The target is a bacterial toxin of the RelE/ParE family, from a type II toxin-antitoxin system: MFSIEYYNEAVQRDILALPAPLLARYAGLTRRMTIDGPNLAEPHTKAFGDGLFELRLKATNGIARVFYCTLVGRRIVMLHGSVKKTQTTPVRHRRLAEIRMRNVKKC

The starting binder is a nanobody (VHH): QVQLQESGGGLVQAGGSLRLSCAASGSLFDDDAAGWYRQAPGKQREFVAISLYDWILYAGSVKGRFTISRDNAKNTVYLQMNSLEPEDTAVYYCNVITDDGEYWGQGTQVTVSA

This is the structural model for those sequences.
Amino acid sequence: MFSIEYYNEAVQRDILALPAPLLARYAGLTRRMTIDGPNLAEPHTKAFGDGLFELRLKATNGIARVFYCTLVGRRIVMLHGSVKKTQTTPVRHRRLAEIRMRNVKKC
Amino acid sequence: QVQLQESGGGLVQAGGSLRLSCAASGSLFDDDAAGWYRQAPGKQREFVAISLYDWILYAGSVKGRFTISRDNAKNTVYLQMNSLEPEDTAVYYCNVITDDGEYWGQGTQVTVSA
Repeated sequence: MFSIEYYNEAVQRDILALPAPLLARYAGLTRRMTIDGPNLAEPHTKAFGDGLFELRLKATNGIARVFYCTLVGRRIVMLHGSVKKTQTTPVRHRRLAEIRMRNVKKC
Repeated sequence: QVQLQESGGGLVQAGGSLRLSCAASGSLFDDDAAGWYRQAPGKQREFVAISLYDWILYAGSVKGRFTISRDNAKNTVYLQMNSLEPEDTAVYYCNVITDDGEYWGQGTQVTVSA
């Protein structure tokens, strides 16, 4: 069984501040990840390689993305969450997640 | 179609406890996301806790002090609030997300005095 961790308190706070329908979706998918593993496959997750993943949340009130990575010991670390304004460049959000993934893997 | 009614709010001194209840007018199933939000004066509504099957999430500010539970046979969601602080003063709202929609109660006032 996998565990869910957060990069820091700010990441946790940002993700838990998602609108209620999206947060309910987050809860459901993260529960599945603890049982079935970090890769739930499309359309729910996207794998980028090196253990970097994107959780894709969709509900009637919008979409959100949560980047996460996997560490040894069946650990999932949430790195960055954002509510979608599709005008925000994916490169910026992915780059932040990659930096944070490197930081957690160093320790 | 679900209607939600909160109860159990009130005035309590810091360090005290309250138990909130949320009665649903229809059936609650394990895969319905049931939770609590709160709104303090002049602030936006914020997440407190959510329950889905055996999976529970808490806001960092309440973790260890608040406990969400549910009794699906009674179609009721509970929030046990211990070690209350003045910063917990707010209107507390019950929330249920089902396949059919997003449902909210009308709220119950919790006031924590120093």

The site is mostly helical. Target Ala20, Pro21, Ala24 and Ala27 form a low, nonpolar surface, flanked by Leu16, Leu23 and Tyr26, with Arg31 toward one end. The nanobody's CDR2 covers the stretch from Ala24 to Thr34, while CDR3 and framework residues gather around Ala20 and Pro21. Numbering is sequential along each chain and follows no antibody scheme. All structures here are computed models, so every effect on binding is a prediction rather than a measurement.

## Variant 1: Leu52Gln + Leu57Val

With Leu52Gln + Leu57Val in CDR2, predicted binding is much weaker than for the starting design. Both leucines originally rest on target Ala27, and Leu57 also meets Tyr26. The variant cannot be placed reliably on the target. A polar amide and a shorter side chain may both cover this nonpolar patch poorly, but their effects cannot be separated.

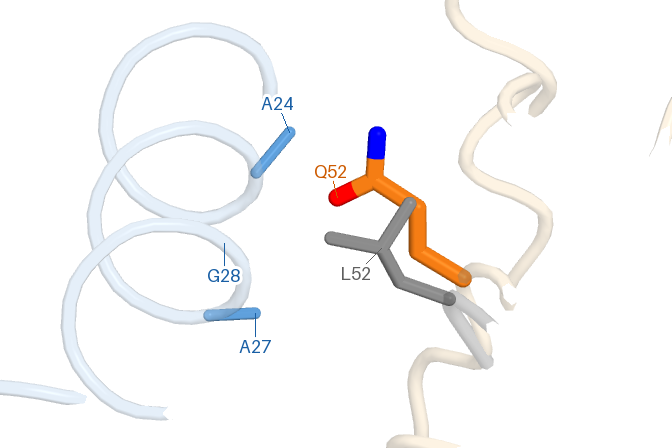
Leu52Gln near target Ala24, Ala27 and Gly28, with the old side chain gray, the new one orange and target residues blue. The close-ups each come from a single predicted structure, whose polar contacts are dashed; only those that persist from model to model count as bonds in the text.

## Variant 2: Trp55Tyr + Leu57Phe

The Trp55Tyr + Leu57Phe variant is expected to be a far weaker binder. In CDR2, Trp55 spans target Ile4, Ala27, Thr30, Arg31 and Thr34, hydrogen-bonding to Thr30 and the Ala27 backbone. No dependable binding geometry emerges after the mutations. Tyrosine may not match the indole's reach, or phenylalanine may crowd the space by target Tyr26.

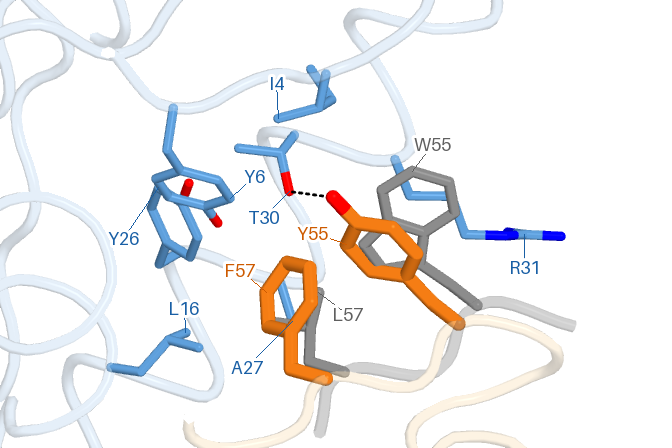
Trp55Tyr + Leu57Phe among target residues including Ile4, Tyr26, Ala27, Thr30 and Arg31.

## Variant 3: Ile50Arg + Leu52Asp

Ile50Arg + Leu52Asp greatly weakens predicted binding. These CDR2 positions normally cover target Ala24 and Ala27, respectively, and the variant's placement is uncertain. Alanine methyl groups offer a charge nothing in exchange for lost water, a likely cost for either mutation.

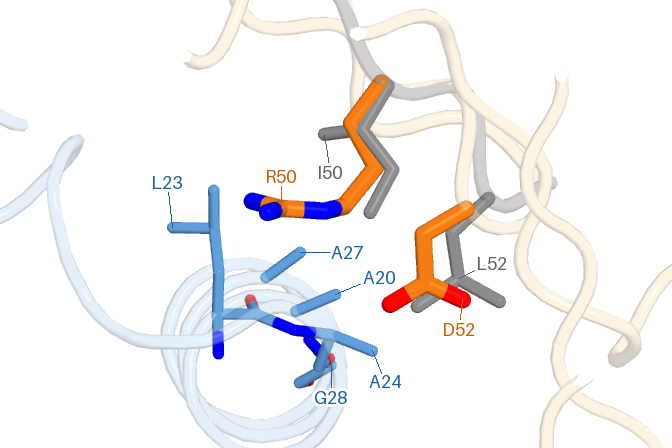
Ile50Arg + Leu52Asp overlaid on the earlier pose, near target Leu23, Ala24, Ala27 and Gly28.

## Variant 4: Tyr53Trp

Predicted binding is weaker with Tyr53Trp in CDR2. Tyrosine lies against target Arg31, and tryptophan does the same. The larger ring finds no additional partner, but the contacts do not explain why it fares worse.

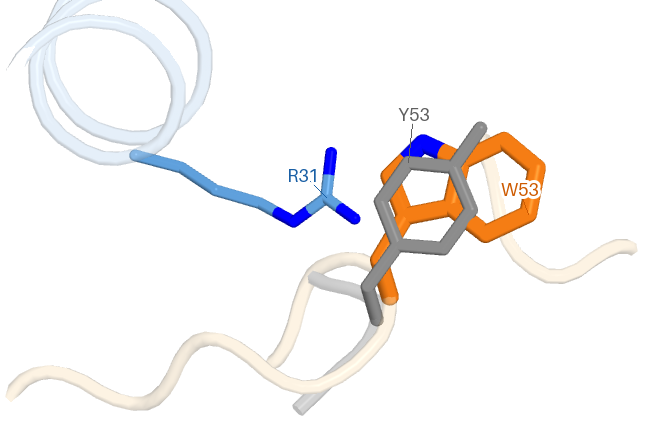
Tyr53Trp beside target Arg31.

## Variant 5: Ile97Val

Ile97Val in CDR3 gives stronger predicted binding, and this variant becomes the working design. Isoleucine touches target Ala20, Pro21 and Ala24, whereas valine, one carbon smaller, keeps only the last two. Meanwhile, binder Leu52 gains a contact with target Gly28. The shorter side chain may let the nanobody settle differently against the helix, so losing a local contact need not be costly.

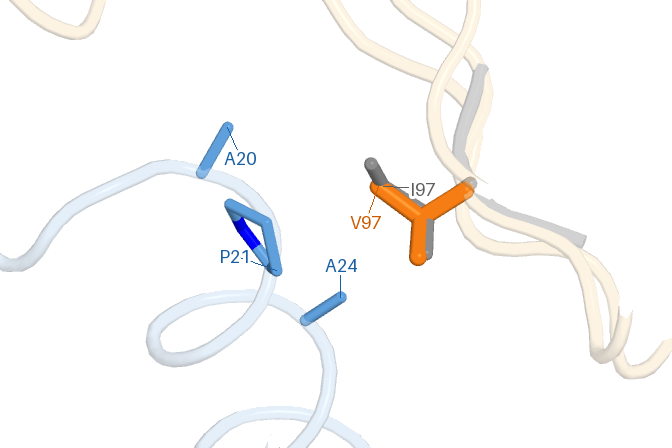
Ile97Val with target Ala20, Pro21 and Ala24.

## Variant 6: Tyr58Ala + Glu102Leu

Adding Tyr58Ala + Glu102Leu to the working design makes predicted binding much weaker. Beforehand, Tyr58 in CDR2 only grazes target Gln12 and Leu16, while Glu102 in CDR3 sits against Pro21. Afterward, the model finds no convincing arrangement. The tyrosine might support the binder's own structure, or position 102 might prefer a polar group, but these modest contacts do not settle the cause.

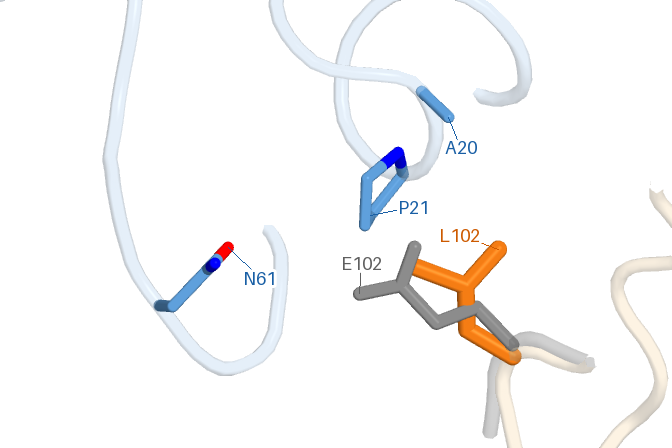
Glu102Leu superimposed on the earlier pose, with target Ala20, Pro21 and Asn61.

## Variant 7: Trp55Gln

The nanobody carrying Trp55Gln is expected to be a weaker binder. Glutamine preserves a hydrogen bond to target Thr30 and contact with Arg31, but gives up Ile4, Ala27 and Thr34. This suggests that the broad surface of the indole contributes something a hydrogen-bonding group alone cannot supply.

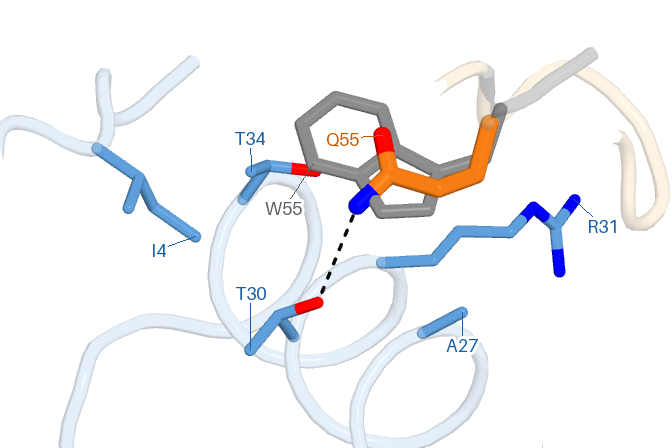
Trp55Gln with target Ile4, Ala27, Thr30, Arg31 and Thr34.

## Variant 8: Val97Met

Val97Met leaves predicted binding far weaker. Valine fits against target Pro21 and Ala24, while the methionine variant has no trustworthy orientation. Since valine also outperforms isoleucine, the likely lesson is that space here is limited, even for a flexible hydrophobic chain.

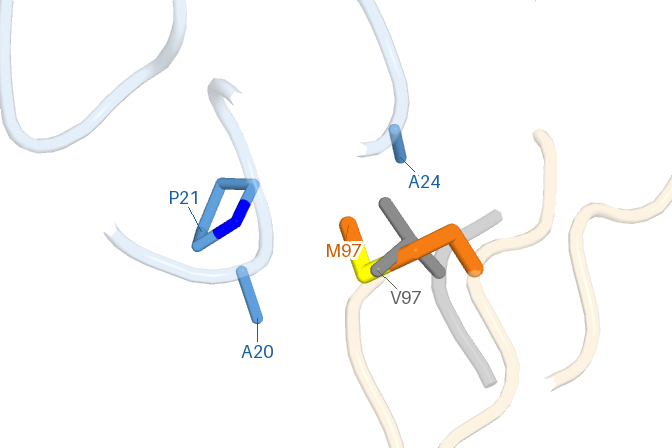
Val97Met near target Ala20, Pro21 and Ala24.

## Variant 9: Ile50Tyr

With Ile50Tyr, the nanobody is expected to be a much weaker binder. Tyrosine retains the isoleucine's contact with target Ala24 and also reaches Leu23. Touching more of the target need not mean fitting it better: the rigid ring may disturb neighboring packing or partly bury its hydroxyl.

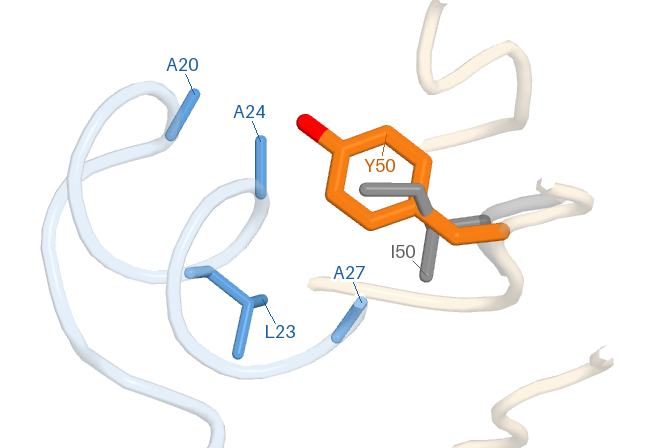
Ile50Tyr alongside target Ala20, Leu23, Ala24 and Ala27.

## Variant 10: Asp54Asn

Predicted binding becomes much weaker with Asp54Asn. This CDR2 aspartate forms a salt bridge with target Arg31, and with asparagine the complex is no longer well defined. Because the mutation removes the charge while nearly preserving size and shape, the ion pair appears to be an important anchor.

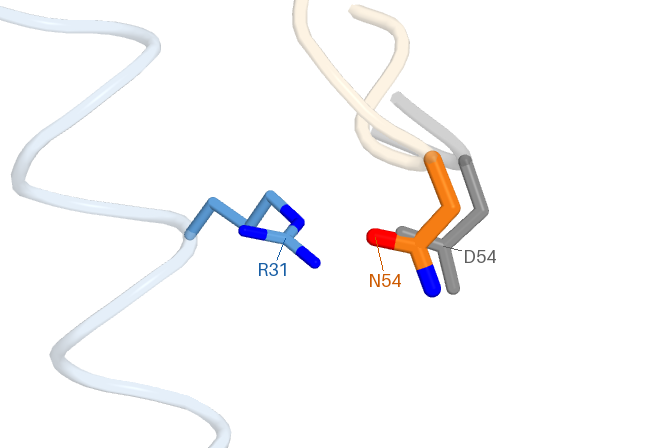
Asp54Asn laid over the earlier pose, beside target Arg31.

## Variant 11: Leu52Ile

The Leu52Ile variant is expected to be a stronger binder, and the mutation joins Ile97Val in the working design. Just before this change, Leu52 contacts only target Gly28; isoleucine covers both Ala27 and Gly28. Branching closer to the backbone probably suits the shallow surface left by these two small residues.

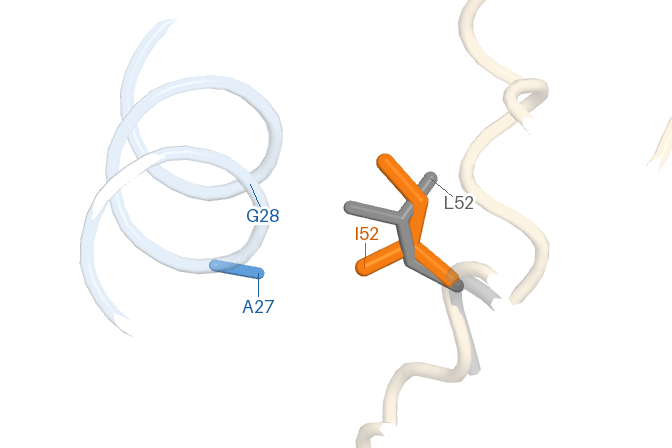
Leu52Ile with target Ala27 and Gly28.

## Variant 12: Tyr53Glu

Tyr53Glu makes predicted binding weaker. Like tyrosine, glutamate lies against target Arg31, but it forms no salt bridge in the model. That arginine is already paired with binder Asp54 in the working design, so a second acid may add little while sacrificing the ring's surface.

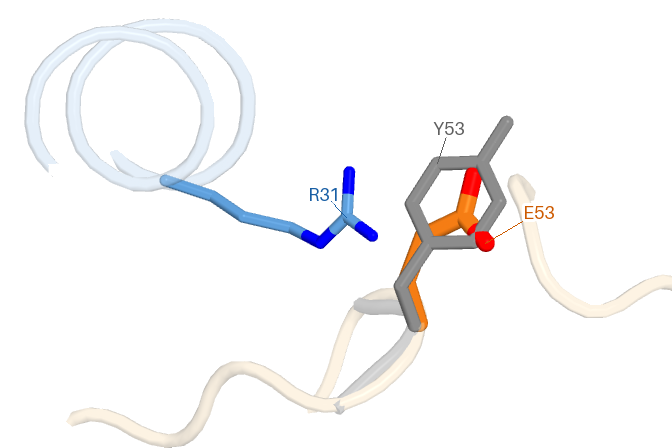
Tyr53Glu next to target Arg31.

## Variant 13: Tyr53Arg + Leu57Ile

For Tyr53Arg + Leu57Ile, predicted binding is stronger, and both mutations enter the working design. Ile57 keeps the leucine's contacts with target Tyr26 and Ala27 and adds Leu16. Arg53 still rests against target Arg31, although this brings two positive charges close together. Broader hydrophobic packing could outweigh that repulsion, or the arginine could itself help. Neither mutation is tested alone, so the gain belongs to the pair.

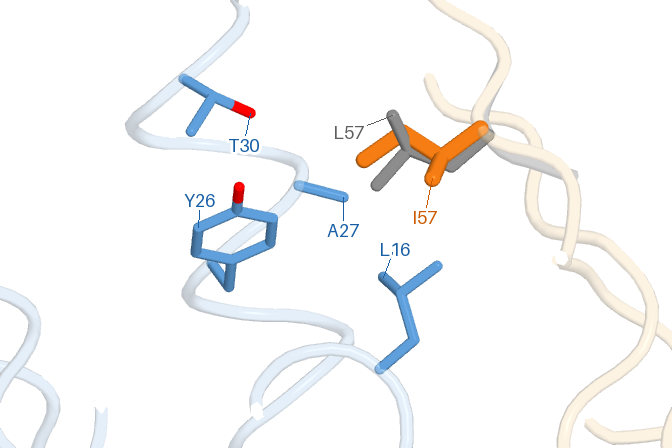
Leu57Ile with target Leu16, Tyr26, Ala27 and Thr30.

## Variant 14: Glu102Asp

Glu102Asp leaves predicted binding essentially unchanged, and the working design keeps glutamate. Both acids touch target Pro21, so this contact seems to tolerate a side chain one methylene shorter.

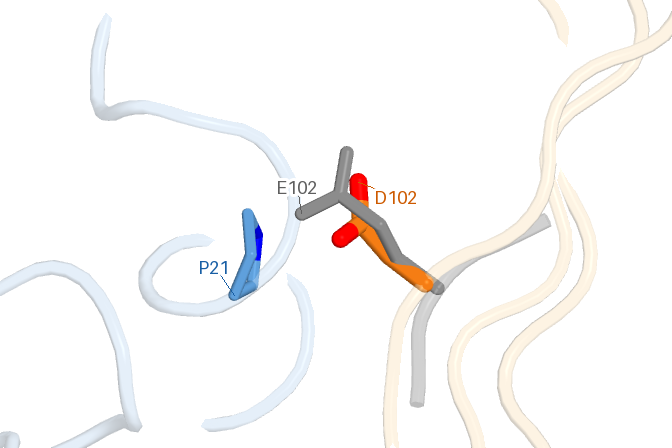
Glu102Asp beside target Pro21.

## Variant 15: Trp55Lys

A much weaker binder is expected from Trp55Lys. In the working design, tryptophan still contacts target Ile4, Ala27, Thr30, Arg31 and Thr34, with a hydrogen bond to Thr30. The lysine variant cannot be positioned with any certainty. Its slender chain probably fails to replace the ring, and its charge may be unwelcome near target Arg31.

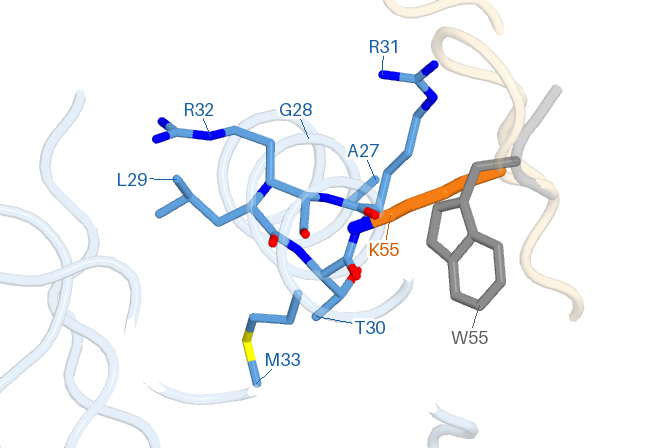
Trp55Lys overlaid on the earlier pose, along target residues Ala27 through Met33.

## Variant 16: Ile50Val

After Ile50Val, predicted binding is far weaker. Isoleucine at this stage touches target Ala24 and Ala27, whereas valine makes no consistent contact with the target. The same trimming that helps at position 97 seems to leave this side chain too short. Together with the tyrosine result, this points to a narrow size preference at position 50.

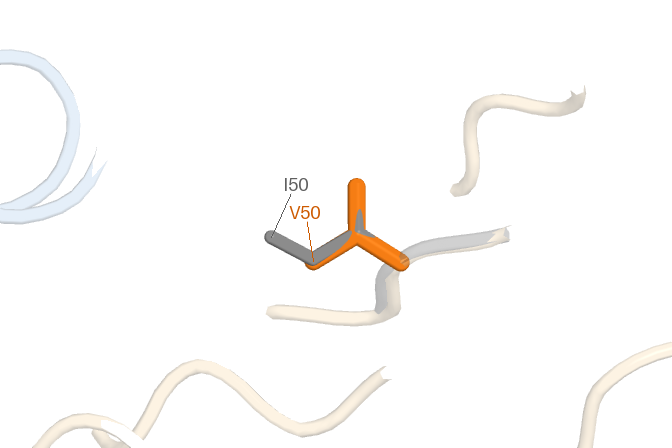
Ile50Val with the old binder laid onto the new pose and no target residue near enough to draw.

## Variant 17: Arg53Tyr + Glu102Trp

Arg53Tyr + Glu102Trp results in much weaker predicted binding. The replaced residues contact target Arg31 and Pro21, respectively, and the variant yields no reliable complex. Tyrosine at position 53 is compatible with earlier designs, which casts suspicion on the bulky tryptophan, but the reversion may contribute too.

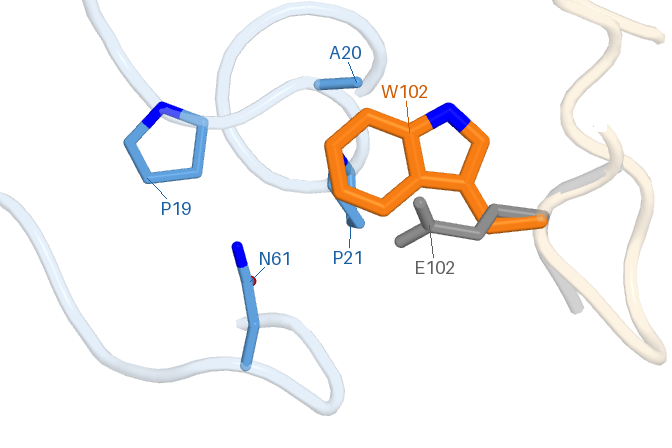
Glu102Trp superimposed on the earlier pose, near target Pro19, Ala20, Pro21 and Asn61.

## The resulting design

The best design overall is variant 13, which carries Leu52Ile + Tyr53Arg + Leu57Ile + Ile97Val. It is expected to be a much stronger binder than the starting nanobody, and its interface is modeled with confidence.

Its sequence is: QVQLQESGGGLVQAGGSLRLSCAASGSLFDDDAAGWYRQAPGKQREFVAISIRDWIIYAGSVKGRFTISRDNAKNTVYLQMNSLEPEDTAVYYCNVVTDDGEYWGQGTQVTVSA

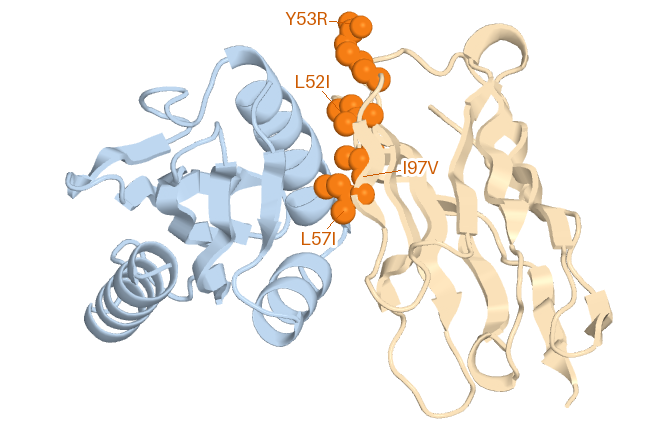
The whole final complex, with the target pale blue, the binder pale orange and side chains that differ from the start as orange spheres.

## What this target wants

The predictions favor closely fitted, branched aliphatic side chains over the target's small helical residues. On the binder, that means Ile50 against target Ala24 and Ala27, Ile52 against Ala27 and Gly28, and the smaller Val97 against Pro21 and Ala24. Binder Ile57 extends this cover to target Leu16 and Tyr26, and is favored in combination with Arg53. Binder Ala33, Tyr37, Phe47 and Trp104 complete the nonpolar face, though their preferences are untested.

Near target Arg31, the models favor two anchors: Trp55 for its broad ring and hydrogen bond to target Thr30, and Asp54 for its negative charge. Binder position 102 accepts either acid.

The predictions argue against replacing either anchor, lengthening residue 97, making residue 50 shorter or aromatic, and putting tryptophan or glutamate at 53. Polar or charged groups over the alanine patch, and large hydrophobic groups at 102, also look unfavorable, although that evidence comes only from paired mutations.